User: The target is a DUF6924 domain-containing protein from Actinomycetes: MDRLPEGSGAVVIRTDFTDERAWDQLRTYMDSYAPEGLLVDVRTVDDPRNQGMTTGQLRSLVPDRAEYPYLAVADSGTFASHLAARDRTLLVVDLDEEGPGEVFRAVASSLAEIDANLSLANTDFGDYVEGVGHDGVYRGLEGM
The starting nanobody, numbered sequentially along its chain, is: EVQLVESGGGLVQAGGSLRLSCVASGITFEGNITAWYRQPPGNERDWVATINRKKIFYADSVKGRFTVSRDNAKNTLYLQMNSLEPEDTATYYCWDNYDDIWGQGTLVTVSS

Predicted structure:
């Protein structure tokens, strides 16, 4: 089991390996953030040994010296439906060891916003949890 | 081991009431987003009601008839179903957003 990359920036761990085309489309979409003025450098962990890992197991991959405020996960929920990459959901995991260990799902199109706000401590993790819809998914602007 | 176990389903006459329970073990409902879903026979799973902290949401089809609640001390999610209609016939599932955990379901049959 490989450890997470050291350094800053968004990290997306893949835990479902059943749909390579959907994964490639999602990864390509996330690579496009910078050209659209989104200042997020997304790094992916694409290791089949991570298939089916729980949030608790994923937390053990965080380097001791790393200052990750959160972790994003491409899991079975990410690939469960036929969706465009921007609308696929990622599981967002709070890595604050003093916190309650909360999670929420977010559409991939929101990842750059989430990364910016959590990395700068502009928004508490719990604020995102409160901002999800009835299905537990954060979509940024409700009612659009 | 994480488990959600639903109970309280059964056969009920139209206009009647049932109360479903879902007990969690291996996780704590407090602080999580929890919901009820239902799957009518031969149909897709539909959302029914959600608790997210202080926010409570209902599907339009059940507003005013169903009430979701949670007892954190008993680690239990409830669904009070009143004024039941044959269209409410379904297997009802409990859901928790932590690791996307589902229960096994409890069957509710509403007869005329």
């Amino acid at each position: 089991m490989d450890r997470l990359p050291e350094g800053s920036g968004a990290v997306v761990i893949r835990t479902d390996f059943t749909d390579e085309r959907a994964w490639d489309q999602l990864r390509t979409y996330m690579d496009s953030y910078a050209p659209e003025g989104l200042l997020v450098d997304v790094r992916t962990v694409d290791d089949p040994r991570n298939q089916g890992m729980t949030t608790g197991q994923l937390r053990s991959l965080v380097p001791d010296r790393a200052e990750y405020p959160y972790l994003a996960v491409a899991d079975s929920g990410t690939f469960a439906s036929h969706l465009a990459a921007r609308d696929r959901t990622l599981l967002v995991v709070d890595l604050d060891e003093e916190g309650p260990g909360e999670v929420f799902r977010a559409v991939a199109s929101s990842l750059a916003e989430i990364d910016a706000n959590l990395s700068l401590a502009n928004t508490d993790f719990g604020d995102y949890v409160e901002g999800v819809g009835h299905d537990g998914v954060y979509r940024g602007l409700e009612g659009m | 081991e994480v488990q959600l176990v639903e109970s309280g389903g059964g056969l009920v006459q139209a206009g009647g009431s049932l109360r479903l329970s879902c007990v969690a073990s291996g996780i704590t409902f407090e602080g999580n987003i929890t919901a009820w879903y239902r799957q009518p026979p031969g149909n897709e799973r539909d959302w029914v009601a959600t608790i997210n902290r202080k926010k409570i949401f209902y599907a339009d089809s059940v507003k005013g008839r169903f009430t979701v609640s949670r007892d954190n001390a008993k680690n239990t999610l409830y669904l009070q179903m009143n004024s039941l209609e044959p269209e409410d016939t379904a297997t009802y599932y409990c859901w928790d957003n932590y690791d996307d955990i589902w229960g096994q379901g409890t069957l509710v049959t509403v007869s005329s």

Advisor: All structures and binding outcomes here are computed, not measured.

User: The first design has T50S, N52D, R53Y and Y98F. On the target, Thr50 hydrogen-bonds to His134, Asn52 to Val129 and Tyr98 to Thr55, while Arg53 forms salt bridges with Glu102 and Glu130. Is affinity left intact?

Advisor: No, predicted affinity drops, and no reliable pose emerges. Losing Arg53's charge beside two target glutamates may contribute.

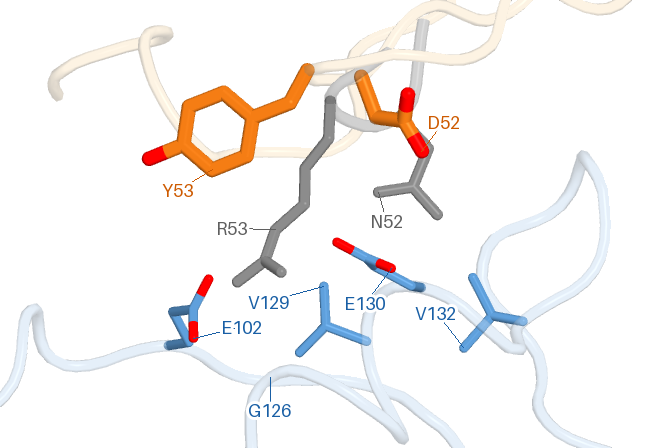
R53Y and N52D overlaid on the starting pose, with old side chains gray, new ones orange and target residues, including Glu102 and Glu130, blue. Throughout, dashed lines are the polar contacts of just the one model drawn; some don't hold up in repeat predictions, and the text doesn't count them.

User: Next come G31Y, T50A, F57L and D99E. Gly31 grazes target Glu102, Thr50 and Phe57 rest on target His134, and Asp99 hydrogen-bonds to target Thr55. Would this beat the start?

Advisor: Probably not; it is predicted to fall short, with an uncertain placement. Trimming both side chains against His134 could be costly.

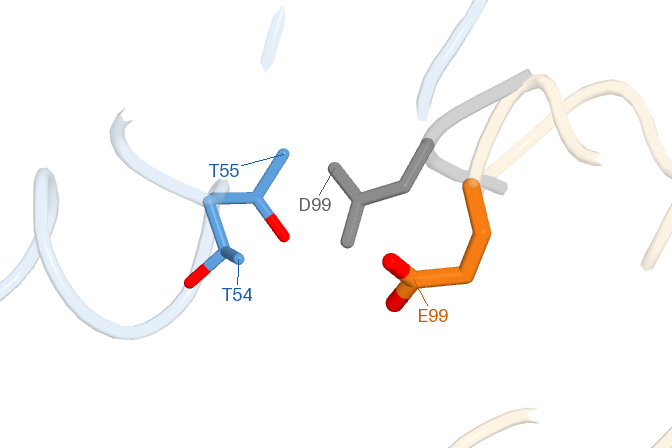
D99E overlaid on the starting pose, near target Thr54 and Thr55.

User: Consider G31R, N97Y, Y98S and D99T. Gly31 skims target Glu102, Asn97 hydrogen-bonds to target Val103, and Tyr98 and Asp99 to target Thr55. True or false: these favor binding.

Advisor: False; they are predicted to disfavor it, and the pose is unresolved. Three CDR3 contacts change together, so the cause is unclear.

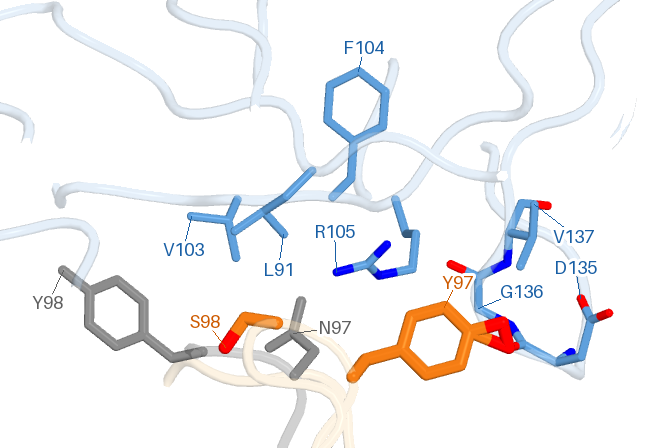
N97Y and Y98S near target Val103, Phe104 and Arg105.

User: Thr50 and Asn52 hydrogen-bond to the target backbone at His134 and Val129. How would T50S with N52M fare?

Advisor: Likely worse than the start, with no dependable pose predicted. Serine lacks threonine's methyl and methionine lacks asparagine's amide; either could matter.

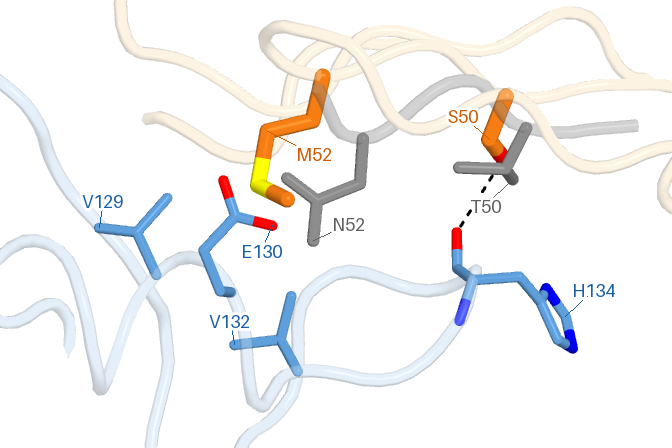
N52M and T50S near target Val129 and His134.

User: Phe57 lies against target His134. Does F57L alone reduce binding?

Advisor: Yes, predicted binding falls and the placement becomes doubtful. A flat aromatic ring probably suits the histidine better than branched leucine does.

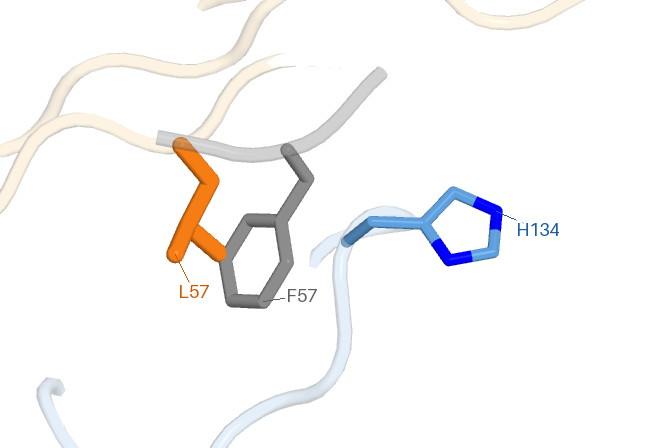
F57L beside target His134.

User: Take N52H, R53Y, K55N and Y98S. On the target, Asn52 bonds to Val129, Arg53 to Glu102 and Glu130, Lys55 to Glu130's backbone, and Tyr98 to Thr55. Would the complex be more or less stable?

Advisor: Less stable in the prediction, without a clear pose. Removing two positive charges facing an acidic patch is a plausible cause.

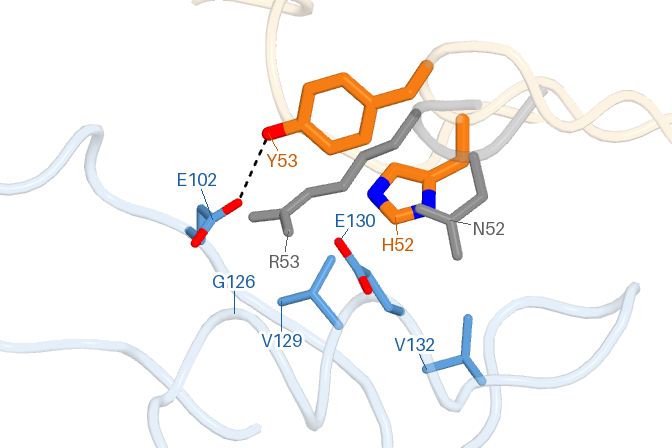
R53Y and N52H near target Glu102, Val129 and Glu130.

User: Asp99 hydrogen-bonds to both the backbone and side chain of target Thr55. Does D99E alone preserve affinity?

Advisor: No, computed affinity drops, and the binder has no settled position. The charge is unchanged, so the extra length probably fits this arrangement poorly.

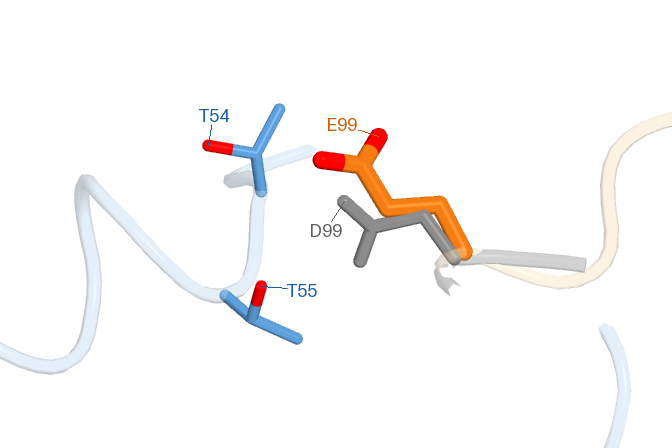
D99E overlaid on the starting pose, beside target Thr54 and Thr55.

User: Thr50 bonds to target His134, and Asp99 to target Thr55. Would T50I with D99A beat the start?

Advisor: Probably not; it is predicted to do worse, with no trustworthy pose. Neither new side chain can hydrogen-bond, which may explain it. The start remains the current lead.

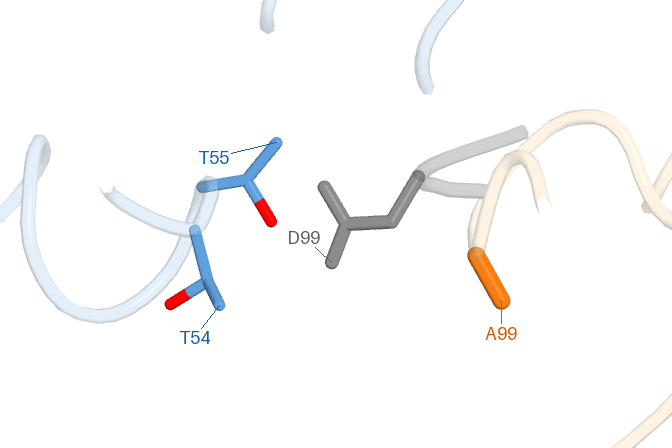
D99A overlaid on the starting pose, near target Thr54 and Thr55.

User: Ile33, in CDR1, presses against target Val129. True or false: I33T favors binding.

Advisor: True, by a large predicted margin, making this the current lead. Thr33 only brushes target Val132 and Gly136, but the pose shifts. Gly31 and Asn32 now engage target Val103, and Asn52 settles against target Val129, although Arg53 loses its bridge to target Glu130. The smaller side chain probably lets the binder seat differently.

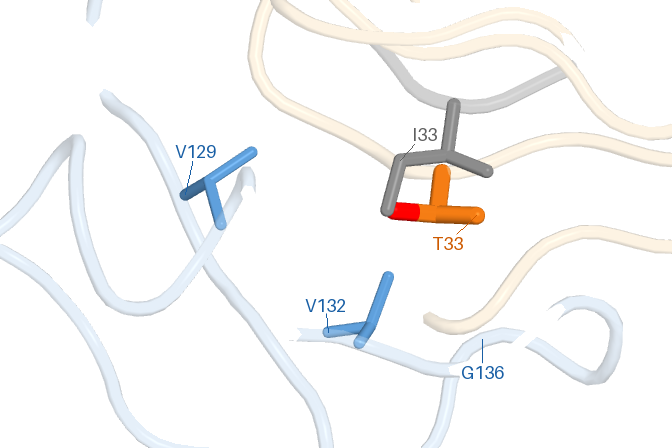
I33T near target Val129, Val132 and Gly136.

User: Now add G26E, R53G, N97D and Y98H. On the target, Gly26 grazes Thr54, Arg53 pairs with Glu102, Asn97 bonds to Arg105, and Tyr98 touches Met53, Thr54 and Thr55. How would that fare?

Advisor: Likely far worse than the current lead, with no reliable pose predicted. Deleting a salt bridge while adding two acids may suit this acidic target badly.

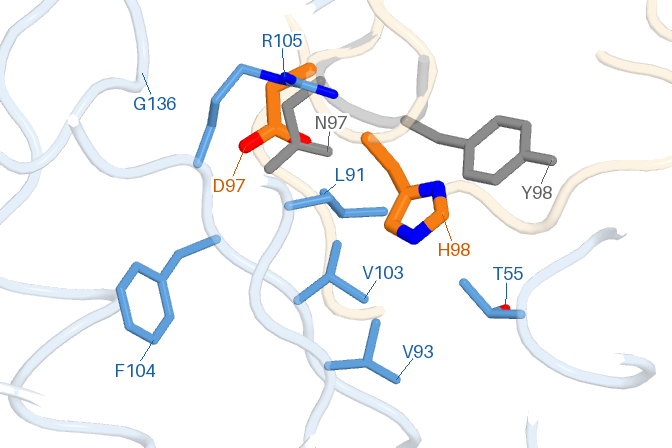
Y98H and N97D overlaid on the lead's pose, near target Thr55, Val103 and Arg105.

User: What about T33S, N52G, F57I and Y98V? On the target, Thr33 brushes Val132 and Gly136, Asn52 meets Val129, Phe57 covers Gly133 and His134, and Tyr98 covers Thr54 and Thr55. Do they reduce binding?

Advisor: Yes, sharply in the prediction, leaving the pose uncertain. All four side chains shrink, probably sacrificing packing across the interface.

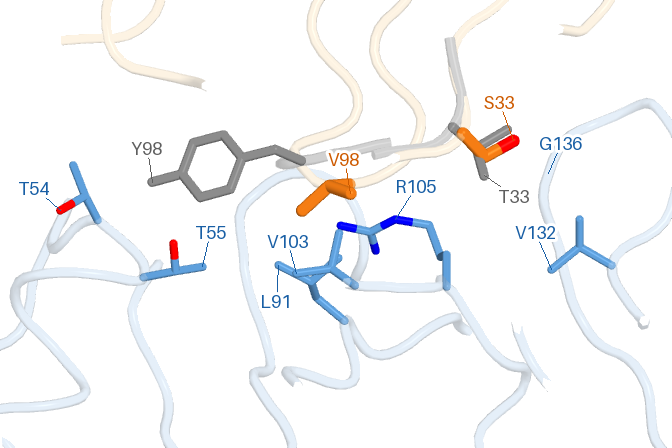
Y98V and T33S overlaid on the lead's pose, near target Thr54, Thr55 and Val132.

User: Asn32 rests on target Val103. Would N32A make the complex more or less stable?

Advisor: Less stable, as modelled. Ala32 hardly reaches that valine. Tyr98 picks it up but leaves target Thr54, and Asp99 loses contacts with target Asp75. Asn32's bulk may help keep the neighboring CDR3 in position.

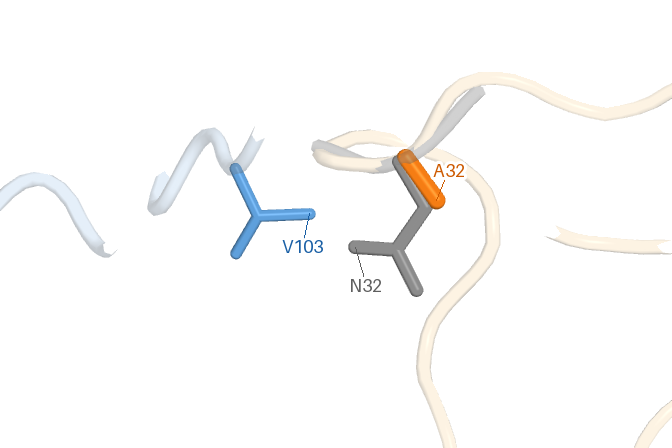
N32A beside target Val103.

User: This design has N52V, F57W, Y98W and D99E. On the target, Asn52 bonds to Val129, Phe57 covers Gly133 and His134, Tyr98 touches Met53 through Thr55, and Asp99 grips Asp75 through Gly77. Is affinity intact?

Advisor: Predicted affinity actually rises greatly, so this becomes the current lead. Val52 nestles against target Val129, Trp57 keeps the phenylalanine's partners, and Trp98 lies on target Thr54. Glu99 loses the hydrogen bonds to target Ser76, while Arg53 shifts its packing to target Gly126, Val129 and Glu130. Better hydrophobic packing is a plausible reason, but no single substitution can take the credit.

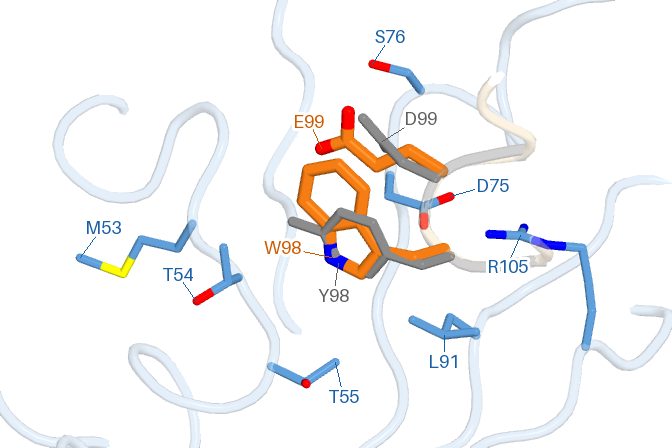
D99E and Y98W near target Thr54, Asp75 and Ser76.

User: Asn97 makes a backbone hydrogen bond with target Arg105. Would N97D beat the current lead?

Advisor: Probably not; it is predicted to fall far short. That bond survives and Glu99 gains bonds to target Ser76, but Asp100 loses its salt bridge with target Arg105. A charge may be poorly tolerated so near the target's hydrophobic Leu91 and Val103.

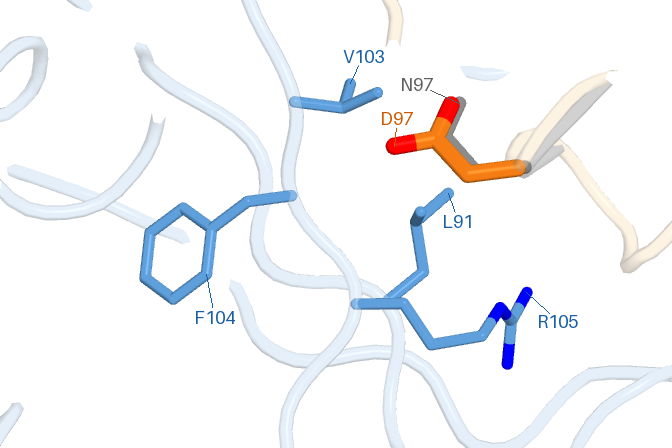
N97D near target Leu91, Val103 and Arg105.

User: Glu30, in CDR1, leans on target Pro100. True or false: E30L favors binding.

Advisor: False; predicted binding is much weaker. Leu30 only skims target Pro100 and Gly101, and Glu99 gains a bond to target Ser76. These small changes do not explain so large a loss.

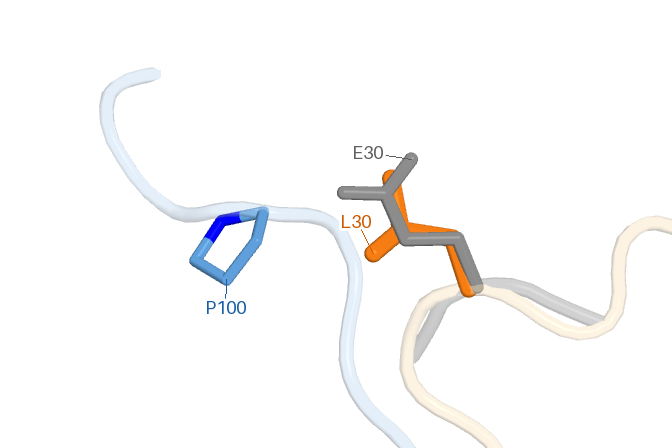
E30L beside target Pro100.

User: Glu99 contacts target Asp75 through Gly77, and Asp100 forms a salt bridge with target Arg105. How would E99D with D100S fare?

Advisor: Likely better, and on that prediction it becomes the current lead. Asp99 restores the hydrogen bonds to target Ser76, despite sitting near the like charge of target Asp75. Ser100 hydrogen-bonds to target Arg105, Asn97 now packs against that arginine, and Trp57 reaches target Val132. The short polar pair may fit more snugly, though their effects cannot be separated.

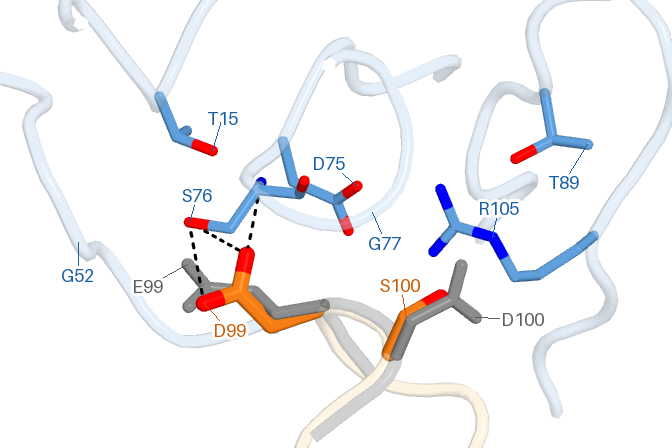
E99D and D100S near target Asp75, Ser76 and Arg105.

User: Consider G26A, T50F, K55I and D99S. On the target, Gly26 grazes Thr54, while Thr50 bonds to His134, Lys55 to Glu130, and Asp99 to Ser76 and its neighbors. Do these reduce binding?

Advisor: Yes, predicted binding falls steeply, with no convincing pose. Phe50 and Ile55 cannot make side-chain hydrogen bonds, and the phenylalanine may also crowd target His134.

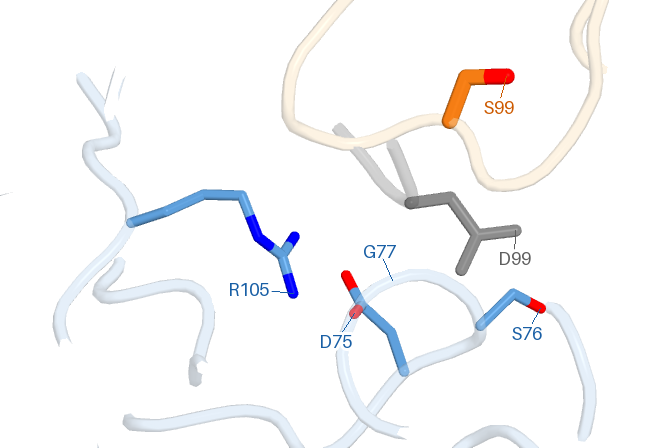
D99S overlaid on the lead's pose, near target Asp75, Ser76 and Gly77.

User: Arg53 bridges target Glu102 and Glu130, and Ser100 bonds to target Arg105. Would R53Y with S100P make the complex more or less stable?

Advisor: Far less stable by prediction, and the pose is unresolved. Tyrosine cannot form those salt bridges, and proline lacks serine's hydroxyl and constrains the loop; either might be responsible.

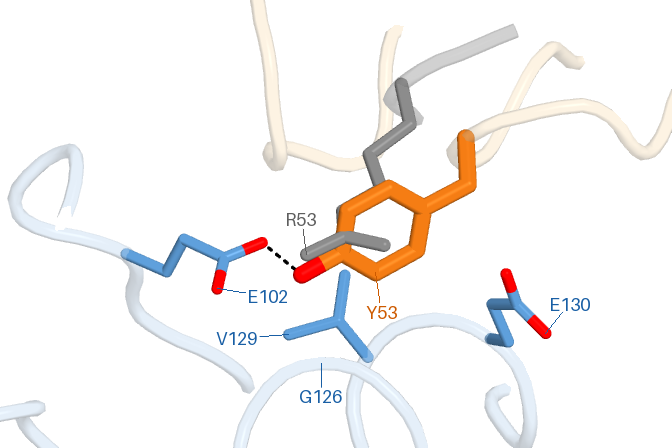
R53Y near target Glu102, Val129 and Glu130.

User: Which design is best overall?

Advisor: The one carrying I33T, N52V, F57W, Y98W and D100S, with Asp99 restored. It has a confidently modelled interface and is predicted to bind far better than the start: EVQLVESGGGLVQAGGSLRLSCVASGITFEGNTTAWYRQPPGNERDWVATIVRKKIWYADSVKGRFTVSRDNAKNTLYLQMNSLEPEDTATYYCWDNWDSIWGQGTLVTVSS

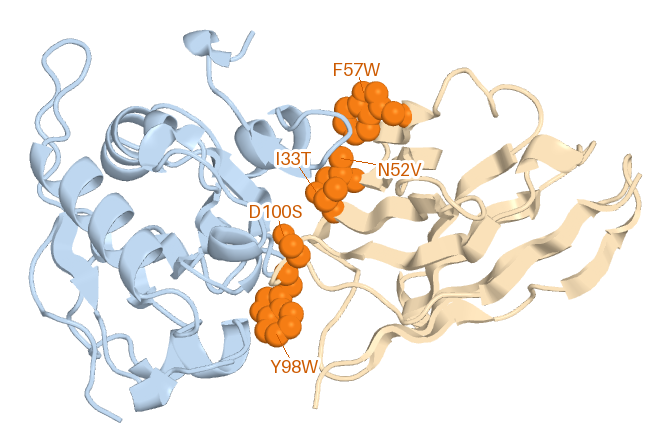
The final complex, with the target pale blue, the binder pale orange and side chains that differ from the start as orange spheres.

User: What does this target want from a binder?

Advisor: In CDR1, the predictions favor a small threonine at 33, Asn32 against target Val103, and keeping Glu30.

Around CDR2, they favor Trp47, Thr50 and an aromatic residue at 57 surrounding target His134. The best design also sets Val52 against target Val129, with positively charged Arg53 and Lys55 facing the target's glutamates.

In CDR3, they favor neutral Asn97 along target Val103 and Arg105, a large aromatic at 98 on target Thr54, and short polar Asp99 and Ser100 bonding to target Ser76 and Arg105.

They disfavor leucine at 30 or 57, alanine at 32 and aspartate at 97. Every design replacing Thr50, Arg53 or Lys55 is also predicted to bind worse, although those substitutions always come with others.